# Shaping a minibinder for a Shewanella YagK/YfjJ protein

The target is a YagK/YfjJ domain-containing protein from Shewanella, and the sequence used here may represent just one of its domains.

Target sequence: MNTMIDQLLTALDHYSKILLVRFDLHVYTETPNNSLISKYRKTLLRYLDKHYQSKVWFFWVREQTPRSDKAHYHCFILLNGHKAKSGWGAFQQVQKACYMYPDTSARLPESASYKVERKGLKGLDSAILRISYLAKNYSKELTPNKVKRFQTSSSRA

Starting binder, 63 residues: MTFEEFSDLLIDAIFDPRLFKAMKKSGMTAKHLYAAFEEKAAENPDLDFDEFIEQFIEEIERQ

Structure prediction before any mutation:
Amino acid sequence: MNTMIDQLLTALDHYSKILLVRFDLHVYTETPNNSLISKYRKTLLRYLDKHYQSKVWFFWVREQTPRSDKAHYHCFILLNGHKAKSGWGAFQQVQKACYMYPDTSARLPESASYKVERKGLKGLDSAILRISYLAKNYSKELTPNKVKRFQTSSSRA
Amino acid sequence: MTFEEFSDLLIDAIFDPRLFKAMKKSGMTAKHLYAAFEEKAAENPDLDFDEFIEQFIEEIERQ
Repeated sequence: MNTMIDQLLTALDHYSKILLVRFDLHVYTETPNNSLISKYRKTLLRYLDKHYQSKVWFFWVREQTPRSDKAHYHCFILLNGHKAKSGWGAFQQVQKACYMYPDTSARLPESASYKVERKGLKGLDSAILRISYLAKNYSKELTPNKVKRFQTSSSRA
Repeated sequence: MTFEEFSDLLIDAIFDPRLFKAMKKSGMTAKHLYAAFEEKAAENPDLDFDEFIEQFIEEIERQ
């Protein structure tokens, strides 16, 4: 979606190198709204900001399953690429946050990280494609009324 | 102590890397730790949060 791509471009305007980290978050309790991921996001951003000591961006896309009120979120973290060289440090913080929200479980997918550089826009097309592909996979089946299908956020004002 | 109060303390306590390692090794989440704290506090009313966390870490490290 345009908002998520705008978040990536904003991050590149902020830092000359960005590491995009993908993970999937499963919620195993009834989640007719997004209150749990909102709390999870706040905790995760705090942990990432403290770990990397730089501005962090986070956004998610909610996938809906027809027979379950359980949620699956496709998640993206944007990190200062001068501070973050791989996705493993970020995933450690993701798992820390899951231990605080016990009905959550996180998974690191194949090809979980993308390096993007402002100079020459290196890696930007691959990152945009990855974001766009996941946005298209958002479920078109019933979504609870007024429930957000995605959210963008960042640490620091 | 409520779960919310316990959870707020735990969110910061996890910056001790020994705690996160013990939670991963045991598979215990914040909710599991709260239940264990309440059980132990019933047996020892003087048990505080920091003492409980240290006991938990030591117990898991012995395994």

The target site spans two helical stretches, one bearing T43, R46, Y47 and K50, the other Q92, K96, Y99 and M100, with P102 in the adjoining loop. All structures and binding effects below were computed, not observed in an experiment.

Each mutant was built on the working design, the best one so far, and compared with it. The starting binder had no reliable placement on the target.

## The binder's helices

L10F, in the binder's first helix, lowered predicted affinity. It exchanged leucine for a bulkier aromatic ring, but neither version docked convincingly, so no contact explained the decline.

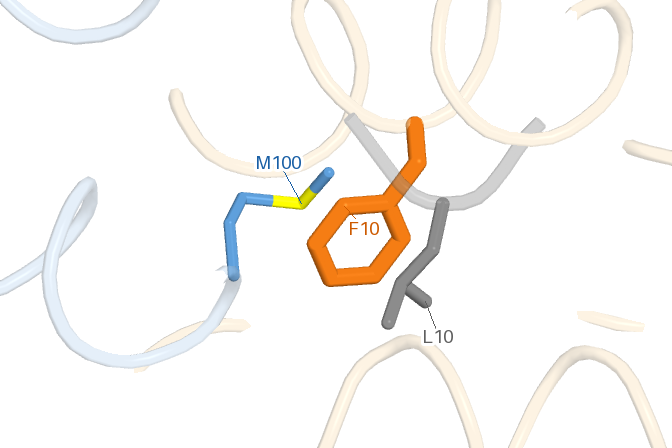
L10F near the target's M100, with the old side chain in gray, the new one in orange and target residues in blue. Throughout, dashed lines are the polar contacts of just the one model drawn; the text goes by what most predictions agree on, which may be fewer bonds.

With I14L in the first helix and M23R in the second, computed binding went down. The pair reshaped one hydrophobic side chain and replaced another with a charged one. The pose remained uncertain, and their effects could not be separated.

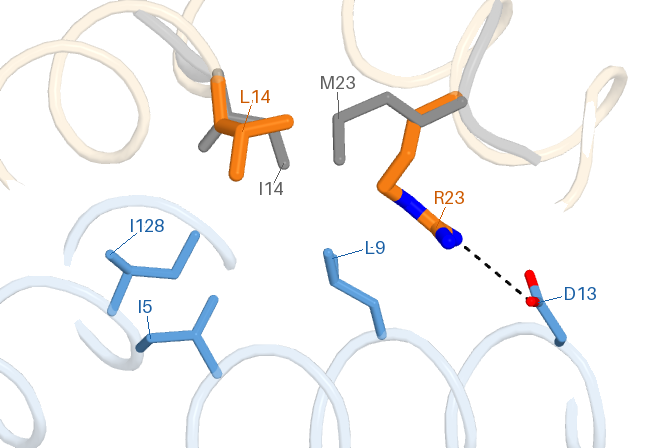
I14L and M23R with target residues I5, L9, D13 and I128, the old binder overlaid on the new pose.

The next mutant combined L10H with A30V, in the third helix, and predicted affinity was lower. Position 10 became more polar and position 30 bulkier, again without a trustworthy interface to interpret.

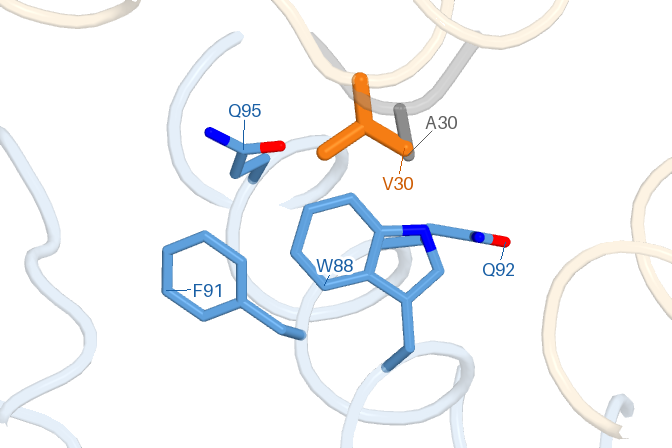
A30V with target residues W88, F91, Q92 and Q95, the old binder overlaid on the new pose.

D12E and K24Y together reduced computed binding. One lengthened an acidic side chain in the first helix, and the other swapped a positive charge for a ring in the second. The binder's placement stayed unresolved.

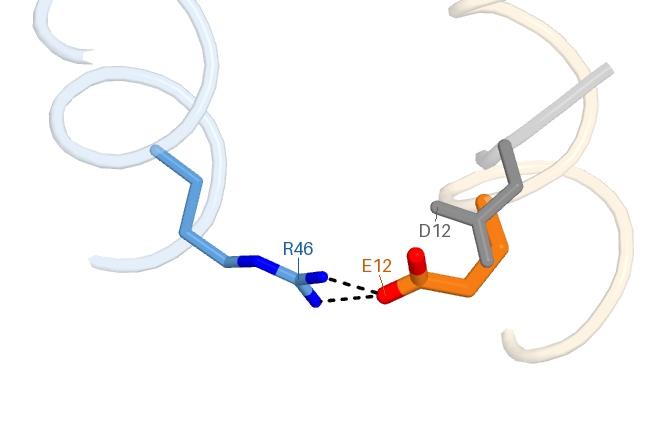
D12E beside the target's R46.

I11T gave lower predicted affinity. Threonine made this first-helix position smaller and more polar, though with no settled pose the cause was unclear.

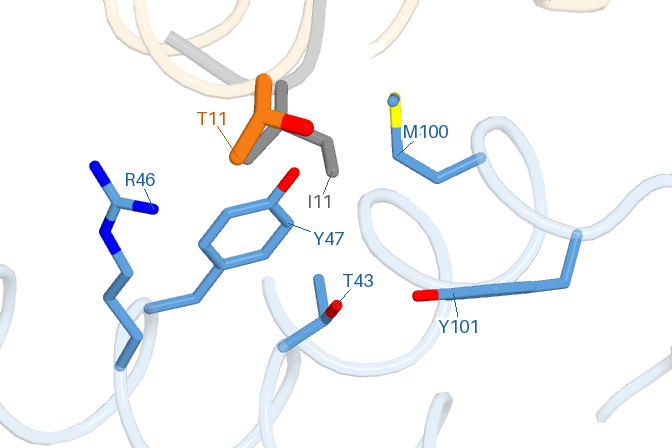
I11T among target residues T43, R46, Y47, M100 and Y101.

F3Y raised computed binding. Adding a hydroxyl near the start of the first helix yielded a credible pose, in which Y3 only grazed the target's M100 and P102. So light a touch hardly explained the gain. This mutant became the working design.

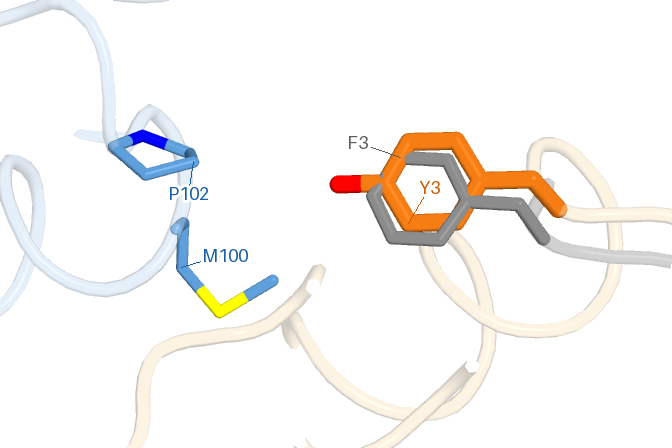
F3Y near the target's M100 and P102.

## The surface around the target's K96 and Y47

After F20L, predicted affinity fell sharply. In the binder's second helix, F20 had rested against the target's K96 and Y99, and with leucine the pose was no longer dependable. A flat ring can cover both a lysine's hydrocarbon stem and a neighboring tyrosine, which the smaller leucine probably did less well.

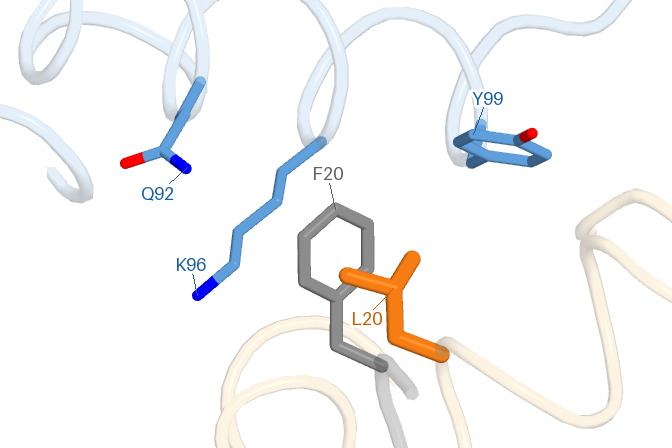
F20L beside target residues Q92, K96 and Y99.

Pairing D12E with F20I also sent computed binding far down. The binder's D12 had formed a salt bridge with the target's R46, while F20 had covered K96 and Y99. The mutant had no clear placement. Given the F20L result, losing the ring may have been enough, so this said little about glutamate at position 12.

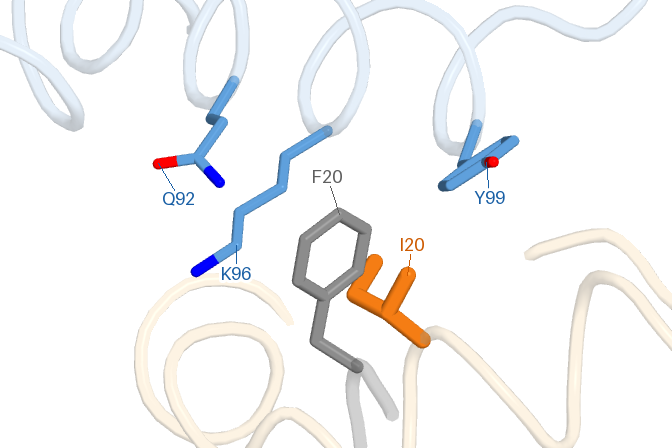
F20I beside target residues Q92, K96 and Y99.

For D12Y with I14K, predicted affinity was much lower, and the pose again became unreliable. Tyrosine removed the charge that had paired with the target's R46. Lysine put a positive charge where I14 had nestled against the target's Y47 and the likewise positive K96. Either could have been responsible.

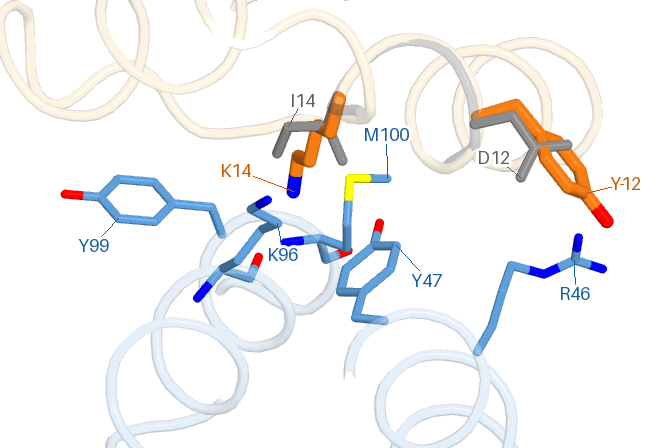
D12Y and I14K with target residues R46, Y47, K96, Y99 and M100, the mutant overlaid on the earlier design's pose.

I11Y left computed binding about the same. The binder's I11 had packed against the target's Y47 and M100, with a backbone hydrogen bond to Y47. Tyrosine kept that bond, packed against T43 and M100, and hydrogen-bonded to the target's Y101.

Elsewhere, the binder's D12 gained a salt bridge to the target's K50 and its F20 reached the target's Q95, but its K31 lost a salt bridge to the target's D103. The gains and losses may have canceled, and the working design kept isoleucine.

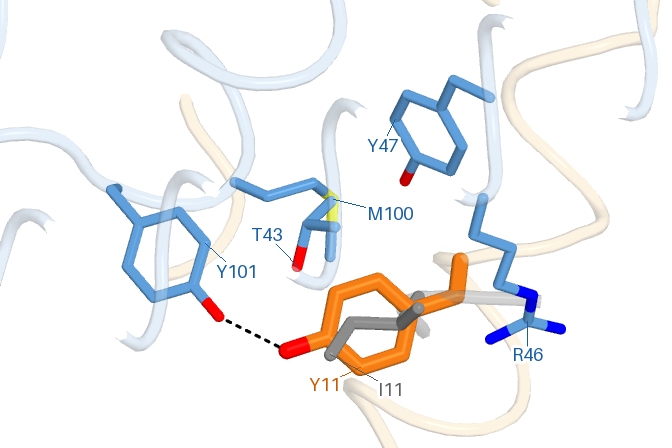
I11Y among target residues T43, R46, Y47, M100 and Y101.

F15N produced a large rise in predicted affinity. This first-helix phenylalanine had lain across the target's R46, Y47 and K50. Asparagine retained the Y47 contact and added a hydrogen bond to the target's K96, while the binder's I11 and F20 picked up the target's T43 and Q95, respectively.

An amide that could accept a hydrogen bond from lysine apparently suited this charged patch better than a large nonpolar ring. N15 was carried forward alongside Y3.

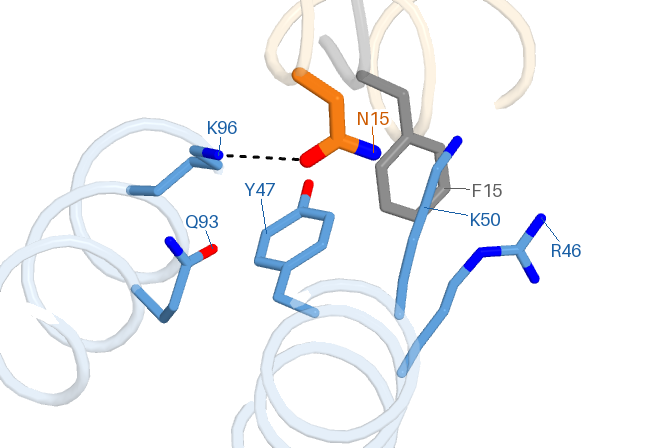
F15N among target residues R46, Y47, K50, Q93 and K96.

With M23N, computed binding dropped steeply. The binder's M23, in the second helix, had leaned on the target's Y99, and the mutant could not be placed with confidence. Methionine's long, flexible side chain probably fitted against that ring in a way a short polar amide could not.

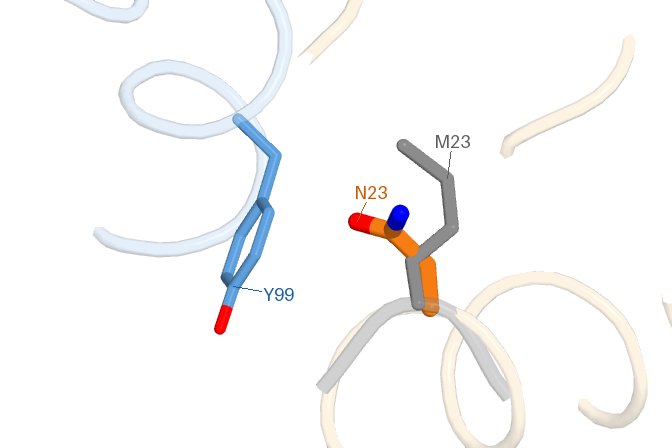
M23N beside the target's Y99, the mutant overlaid on the earlier design's pose.

N15S made predicted affinity much lower. Serine touched the target's K50 but gave up asparagine's packing on Y47 and its hydrogen bond to K96. The binder's I11 also lost contact with the target's T43. Polarity alone thus seemed insufficient at position 15: serine was probably too short, while phenylalanine had reach but no polar group.

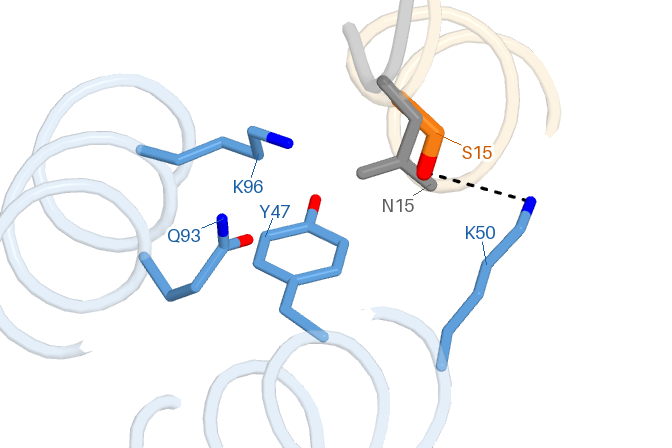
N15S among target residues Y47, K50, Q93 and K96.

## The binder's loops and the target's P102

Computed binding went up when T29N and A30V were introduced together. In the loop before the binder's third helix, T29 had touched the target's P102, and asparagine contacted Y99 as well. Valine at position 30 preserved alanine's backbone-to-backbone hydrogen bond with the target's Y99 and its packing on M100, while extending to P102.

Fuller coverage of this edge plausibly helped, but neither substitution was tested alone. A30V had also appeared in an earlier mutant with lower predicted affinity, alongside L10H and without a defined pose. Both N29 and V30 joined the working design.

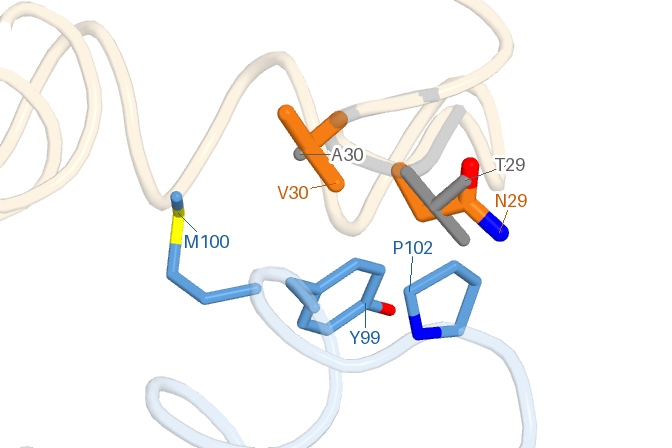
T29N and A30V beside target residues Y99, M100 and P102.

D48T made no appreciable difference to predicted affinity. Neither side chain at this binder loop position held a lasting contact with the target, so removing the charge probably mattered little. The substitution was not kept.

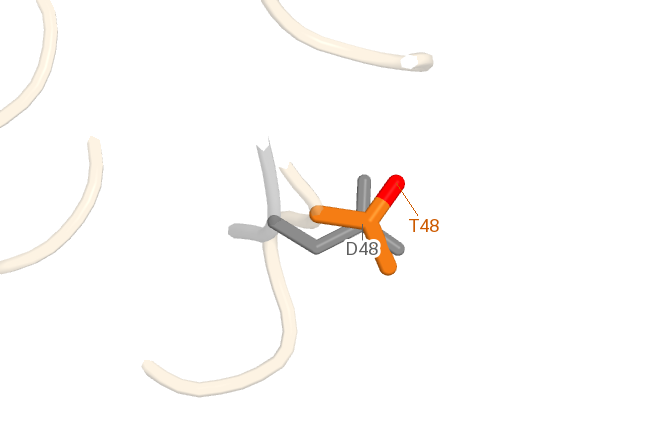
D48T, with no target residue close enough to be drawn.

## The binder's first helix and the target's R46

S7A combined with I11F lowered computed binding. Serine and alanine at position 7 both just brushed the target's M100. Phenylalanine at position 11 kept the M100 packing and the backbone hydrogen bond to Y47, but traded isoleucine's R46 contact for the target's T43 and Y101. The binder's F20 also reached the target's Q92. The new contacts did not account for the decline, and neither substitution could be singled out.

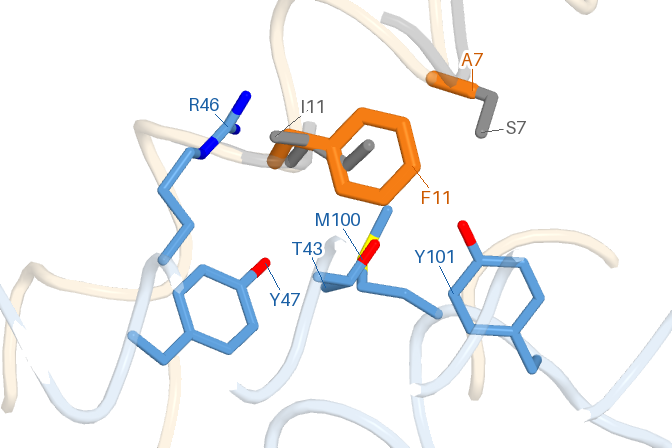
S7A and I11F with target residues T43, R46, Y47, M100 and Y101.

I11Y with D12L brought a large fall in predicted affinity. Tyrosine kept the backbone hydrogen bond to the target's Y47 and packed on T43 and Y47 in place of R46 and M100. Leucine lost D12's salt bridge to R46 and found no stable partner. Because I11Y alone had been roughly neutral, the missing charge was the likelier cause, although that comparison came from an earlier working design.

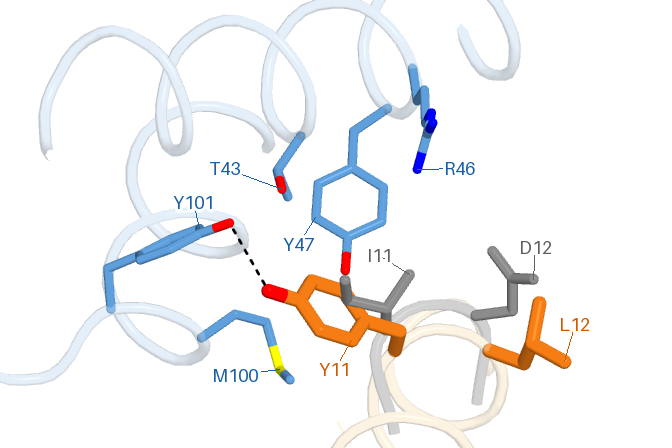
I11Y and D12L with target residues T43, R46, Y47, M100 and Y101.

## The assembled interface

The best design carried F3Y, F15N, T29N and A30V. Its predicted affinity was far higher than that of the starting binder, and its interface was modelled with confidence.

Final binder: MTYEEFSDLLIDAINDPRLFKAMKKSGMNVKHLYAAFEEKAAENPDLDFDEFIEQFIEEIERQ

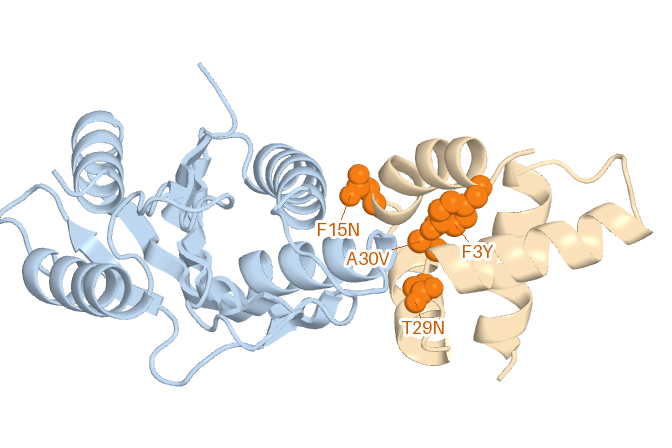
The final complex, with the target in pale blue, the binder in pale orange and side chains that differ from the start as orange spheres.

Along the binder's first helix, the predictions favored hydrophobic packing interspersed with well-placed polar groups. L10 and I11 covered the target's M100, with I11 also contacting R46 and Y47, and I14 lay against Y47 and K96. The acidic D12 paired with the target's R46, while the amide of N15 hydrogen-bonded to K96 and packed against Y47 and K50.

Around the target's Y99, they favored an aromatic ring at binder position 20 and a long nonpolar side chain at 23, with K24 touching Y99 and hydrogen-bonding to the target's Q92. The binder's N29 and V30, favored as a pair, joined K31 in covering the target's P102, and V30's backbone bonded to that of Y99. Tyrosine was preferred at binder position 3 for reasons its contacts left unclear.

The clearest things to avoid, by these predictions, were trading the binder's F20 for an aliphatic side chain, making M23 short and polar, and putting phenylalanine or serine at position 15. Removing the charge of D12 also looked costly, though it was only tried alongside other substitutions, and an aromatic ring at position 11 brought no predicted gain.